The starting design was a 70-residue minibinder directed at a putative cyclase from Polyporales. It lay along the target in an extended fashion, with its N-terminal loop and first two strands hydrogen-bonded to the target's backbone. All structures and outcomes here were predicted computationally, and none was measured in an experiment.

Target sequence: MALNYVDLSHTLNLYTQVYPGDPSFSCCPLLTIERDGNNVASISMGSHTGTHVDAPYHFIEDGRRIDDIPISRFVGPALVVDLSSKGSGECIVWSDLAPYEETLKRRVSENPDVILLIRTDW

Starting binder sequence: MKKIQGIALAPLTFSDGSEHLQLIIIIPKEALEELPENIKRNFPVKISKDGKILEILDENGKVIGRIEDL

Folding the sequences together gives this model.
Amino acid sequence: MALNYVDLSHTLNLYTQVYPGDPSFSCCPLLTIERDGNNVASISMGSHTGTHVDAPYHFIEDGRRIDDIPISRFVGPALVVDLSSKGSGECIVWSDLAPYEETLKRRVSENPDVILLIRTDW
Amino acid sequence: MKKIQGIALAPLTFSDGSEHLQLIIIIPKEALEELPENIKRNFPVKISKDGKILEILDENGKVIGRIEDL
Repeated sequence: MALNYVDLSHTLNLYTQVYPGDPSFSCCPLLTIERDGNNVASISMGSHTGTHVDAPYHFIEDGRRIDDIPISRFVGPALVVDLSSKGSGECIVWSDLAPYEETLKRRVSENPDVILLIRTDW
Repeated sequence: MKKIQGIALAPLTFSDGSEHLQLIIIIPKEALEELPENIKRNFPVKISKDGKILEILDENGKVIGRIEDL
């Protein structure tokens, strides 16, 4: 038997869009097999390039950094919340999630690694 | 297919004052419905009567994955 995986990540290439003011993505050859015996590239990107995880440090002075968070927090069962009534450009705020608080607390008590998926039609 | 851009680890404070660092993903409808045709051929999907559970089945019809509480 085999699990099915869906890759939901953005491809990183010279066309990768970034927010205005963020560093662009680059991948430049430095060493080649012909000249140097190996292919090696230099990669430069912002921490918000493409599909990415924002740790608390992104929002909060002295927040936890990504390297202090156990990898297990990124693998777990999902709880899907349907906010498809929200339009693109609107913020998702606590009042949108409050109706689901009891369910989320129960799921967290059962497994703290539960992943909240917020469905939009954006 | 639409892709996921940002994934947030957000501190949530529940109404009783307890806190949890919550992984949150904004996921478009297409990504949730992106069960490839090969899943339908080999790993059928079953949606509960109330639409709140999506189950991923193996080739023998055994549940091997589940998305709950839509």

The binder's first strand paired with target H52 and D54, and its second with target L116, I118 and T120. Between these segments, binder F14 rested against a helix of the target. Below, mutations are always in the binder, and target residues are labelled as such.

The first mutant was P36→K, in the binder's helix, where the proline had only grazed target V6. It was predicted to be strongly beneficial and became the incumbent. The lysine made no lasting contact, but the pose shifted, and binder K29 gained a salt bridge to target D121. Proline cannot donate a helical hydrogen bond, so removing it may have let the helix settle differently.

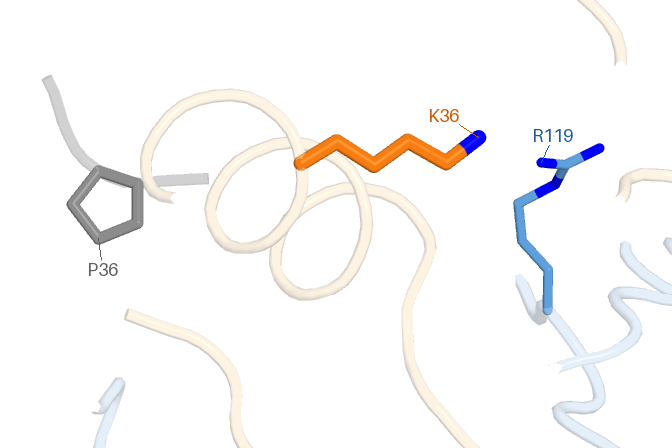
P36→K near target R119, with the old binder overlaid on the new pose, the old side chain gray, the new one orange and target residues blue. Throughout, dashed lines are the polar contacts of just the one model drawn; the text counts only contacts that most of the models share.

Next came A8→S, N38→F and E59→R together. A8, in the first strand, had brushed target D54 and F59, the helical N38 had lain against target V6, and the loop residue E59 had no stable partner. The combination was predicted to be neutral. F38 spread over target N4, Y5 and V6 while binder N42 lost its hold on target N4, so gain and loss may have cancelled. S8 and R59 added no contacts.

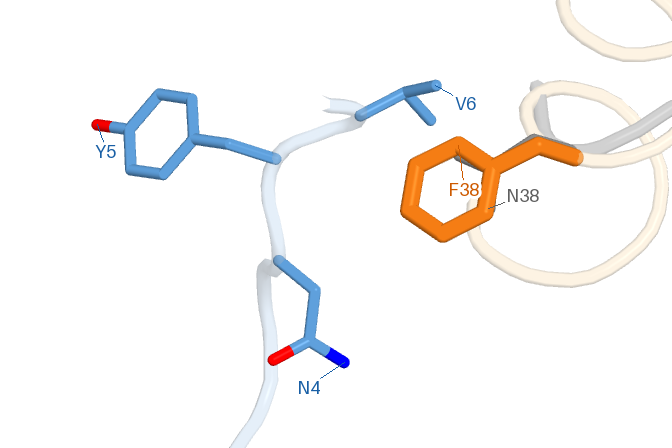
N38→F with target N4, Y5 and V6.

E19→K reversed the charge of a second-strand residue that had no steady contact with the target. The change was predicted to be neutral. The lysine found no partner either, which probably explains why charge mattered little here.

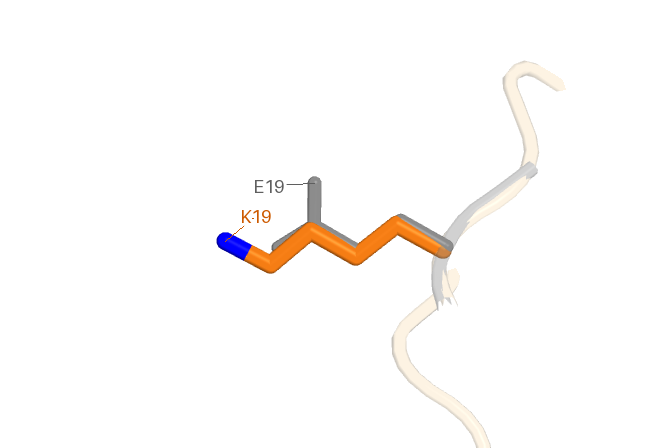
E19→K, with no target residue close enough to be drawn.

F43→E replaced a loop phenylalanine that had lightly touched target N4. This was predicted to be strongly deleterious. The glutamate only skimmed target M1, and the salt bridge from binder K29 to target D121 disappeared. So small a direct contact hardly accounts for the cost; the ring may have helped hold the binder's own structure together.

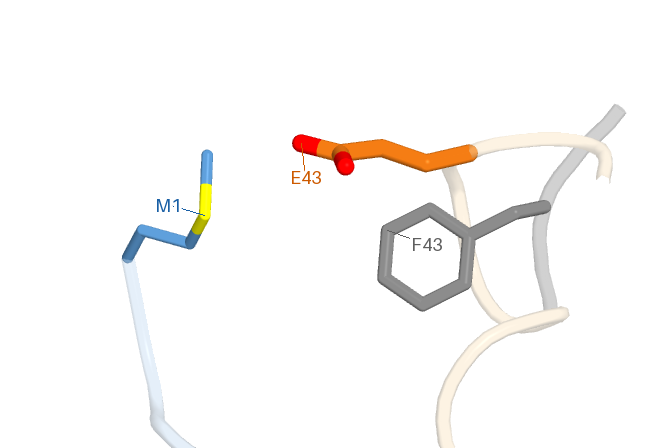
F43→E near target M1, with the old binder overlaid on the new pose.

Another mutant combined Q5→K, F14→W and F43→Y. In the incumbent, Q5 of the N-terminal loop hydrogen-bonded to target T120 and W122, F14 lay against target W94, E101, L104 and K105, and F43 grazed target N4. Predicted to be beneficial, this mutant became the incumbent, carrying P36→K with it.

The backbone of K5 now bonded to target H52, and W14 kept the phenylalanine's partners with a larger ring. Y43 leaned on target M1 and N4 and hydrogen-bonded to the latter's backbone. Any of these could have helped, and their shares could not be separated.

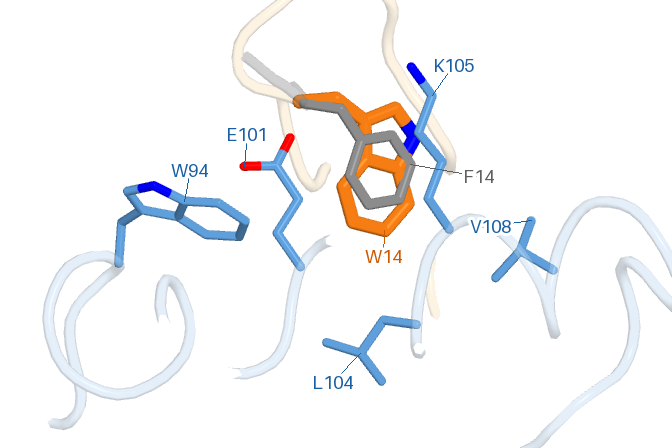
F14→W with target W94, E101, L104, K105 and V108.

H20→N altered a second-strand histidine that had rested on target V108 and P112 and hydrogen-bonded to the proline's backbone. It was predicted to be neutral. The asparagine kept only a faint touch on target V108, suggesting that the histidine's contacts contributed little.

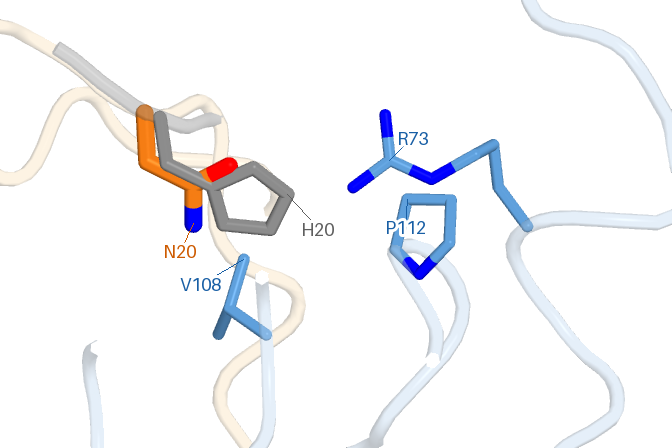
H20→N with target R73, V108 and P112.

G6→N, W14→F and D69→I were then tried together. G6, in the first strand, had brushed target H52, W14 had sat against target W94, E101, L104 and K105, and D69, in the C-terminal strand, had touched target V80. The set was predicted to be deleterious. Each replacement kept the same partners, although binder L70 lost contact with target L104. The smaller ring at 14 may have filled its site less well, but the other mutations could equally have been responsible.

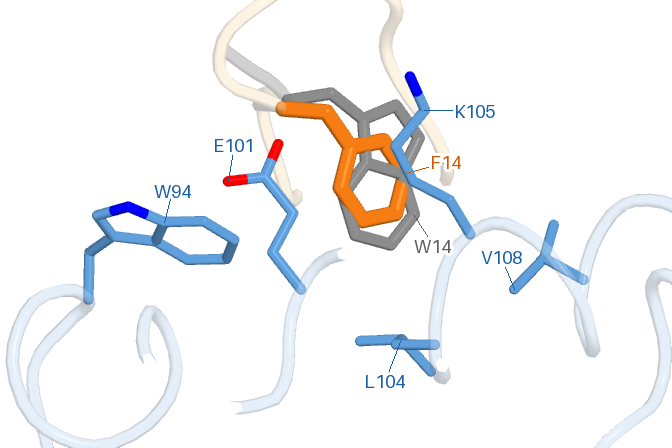
W14→F with target W94, E101, L104, K105 and V108.

G6→F put a large ring in place of the glycine that grazed target H52. The outcome was predicted to be neutral. The phenylalanine reached target Y19 and H52, while binder H20 let go of target P112. There was apparently room for bulk here, with no net reward.

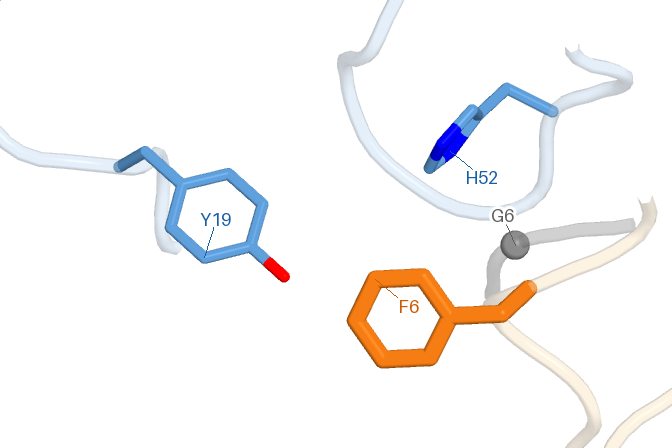
G6→F with target Y19 and H52.

I25→V shortened a second-strand side chain that had lain against target I115 and L117, its backbone paired with target L116 and I118. This too was predicted to be neutral. Valine lost target I115 but kept L117 and the pairing. Like isoleucine, it is β-branched and suits a strand, which probably made it an adequate substitute.

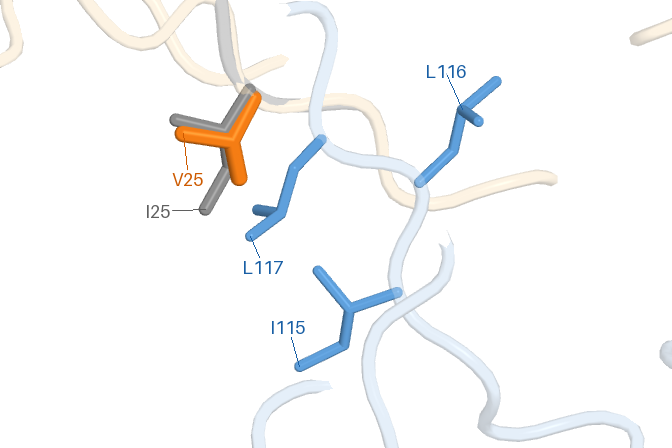
I25→V with target I115, L116 and L117.

In E59→L, the loop glutamate being replaced had by now made a glancing contact with target M1. The swap was predicted to be neutral. Leucine found no steady partner, like the earlier arginine, so this position seemed peripheral.

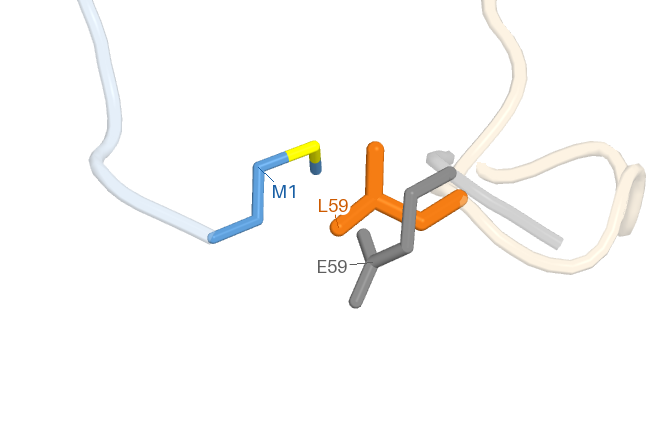
E59→L near target M1.

A further mutant joined H20→S, N38→E and Y43→F. H20 had touched target V108 and P112, N38 target V6, and Y43 target M1 and N4, with a hydrogen bond to the N4 backbone. Together they were predicted to be deleterious. S20 merely skimmed target V108, E38 stayed on target V6, and F43 had no lasting contact. Since positions 20 and 38 had tolerated other changes, loss of the tyrosine hydroxyl was a plausible cause, though it was not tested alone.

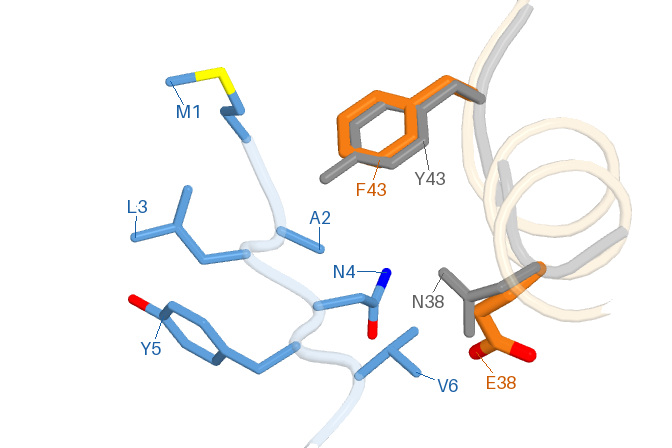
Y43→F and N38→E with target M1, A2, L3, N4, Y5 and V6.

K3→R, I67→V and E68→W changed both ends of the binder. K3 had lain along target D7 to H10. In the C-terminal strand, I67 had touched target A78, while E68 paired with the backbone of target A78 and V80, rested on target L79 and formed a salt bridge with target R107. This mutant was predicted to be deleterious. R3 and V67 kept their predecessors' contacts. W68 preserved the pairing and lay against target P77, L79 and R107, but could not make the salt bridge, a likely source of the loss.

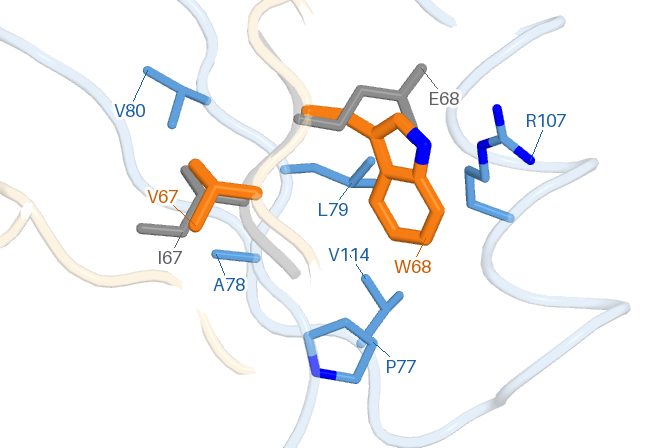
E68→W and I67→V with target P77, A78, L79, V80, R107 and V114.

E68→Q, on its own, replaced the glutamate bridging to target R107 with an amide of similar shape. It was predicted to be strongly deleterious. Glutamine retained the backbone pairing and still hydrogen-bonded to target R107, which suggested that the negative charge itself mattered. Far away, binder K5 also lost its backbone pairing with target H52.

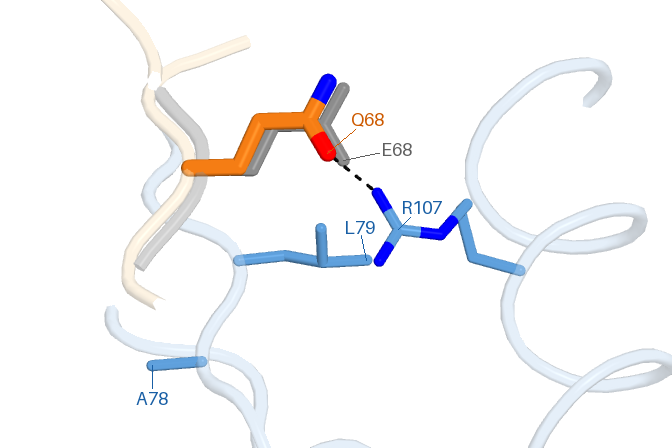
E68→Q with target A78, L79 and R107.

L23→A trimmed a second-strand leucine that had nestled against target F74 and I115 and paired with the backbone of target L116. The truncation was predicted to be neutral. Alanine kept only the pairing, but binder I7 now reached target F74 and may have compensated.

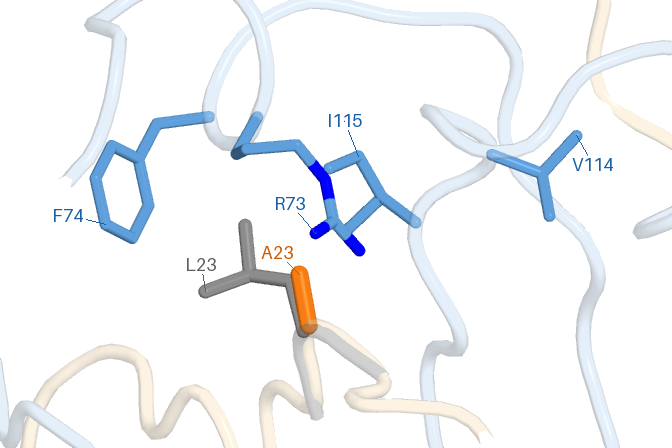
L23→A with target R73, F74, V114 and I115.

I27→N changed a residue further along that strand, whose only steady contacts in the incumbent were backbone bonds to target I118 and T120. It was predicted to be strongly deleterious. Those bonds survived, and small losses elsewhere did not readily explain the drop. Asparagine is polar and a poorer strand former, so it may have unsettled the strand or the binder's core.

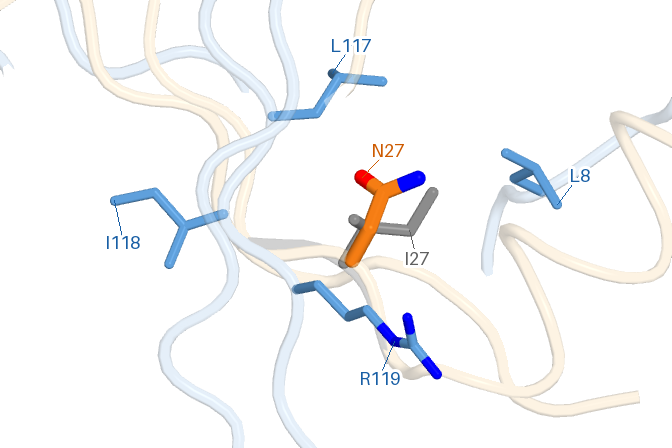
I27→N with target L8, L117, I118 and R119.

E68→F placed an aromatic ring where the glutamate had touched target L79 and bridged to target R107. This was predicted to be strongly deleterious. The ring lay against both residues and the backbone pairing held, but the salt bridge was gone, and binder K5 again lost its pairing with target H52. All the substitutions tried here removed the charge and lost ground, so neither bulk nor an uncharged hydrogen bond seemed to replace it.

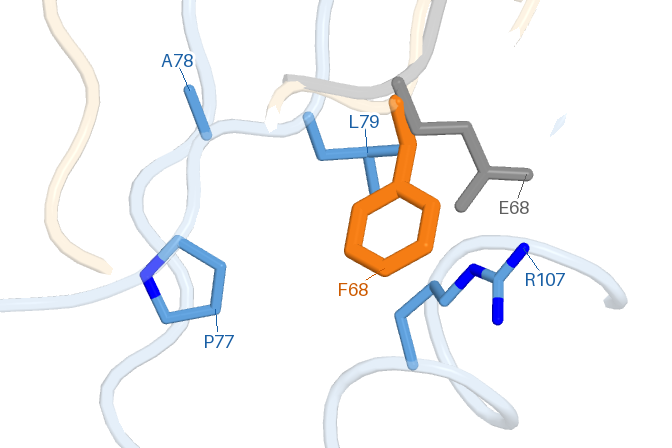
E68→F with target P77, A78, L79 and R107.

The best design overall carried P36→K, Q5→K, F14→W and F43→Y. It was predicted to be a large improvement on the start, with a confidently modelled interface.

Final binder sequence: MKKIKGIALAPLTWSDGSEHLQLIIIIPKEALEELKENIKRNYPVKISKDGKILEILDENGKVIGRIEDL

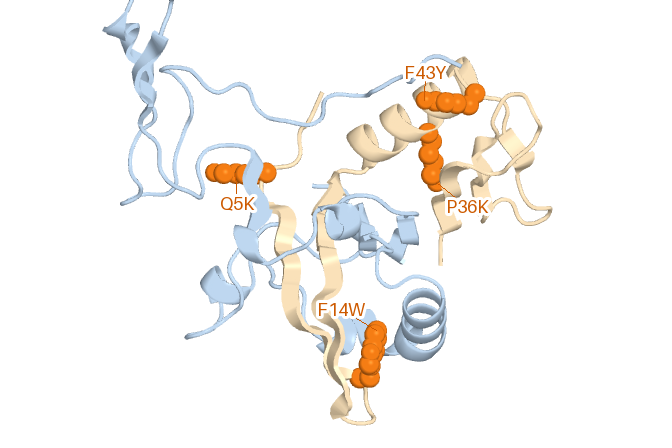
The final complex, with the target pale blue, the binder pale orange and the side chains that differ from the start as orange spheres.

For this target, the predictions favored a binder that paired backbone with it along several stretches: binder 4–9 with target L8, H52 and D54, binder 23–27 with target L116 to T120, and binder 66–70 with target A78 and V80. The clearest side-chain preferences were a negative charge at binder 68, facing target R107, and isoleucine rather than a polar residue at 27. Tyrosine at 43 near the target's N-terminus, tryptophan at 14 against target W94 and L104, and lysine at 5 were favored as a group.

Binder positions 6, 19, 20, 23, 25 and 59 each tolerated a single substitution, including smaller side chains at 23 and 25. The predictions argued against proline at 36, glutamate at 43, asparagine at 27 and any uncharged residue tried at 68.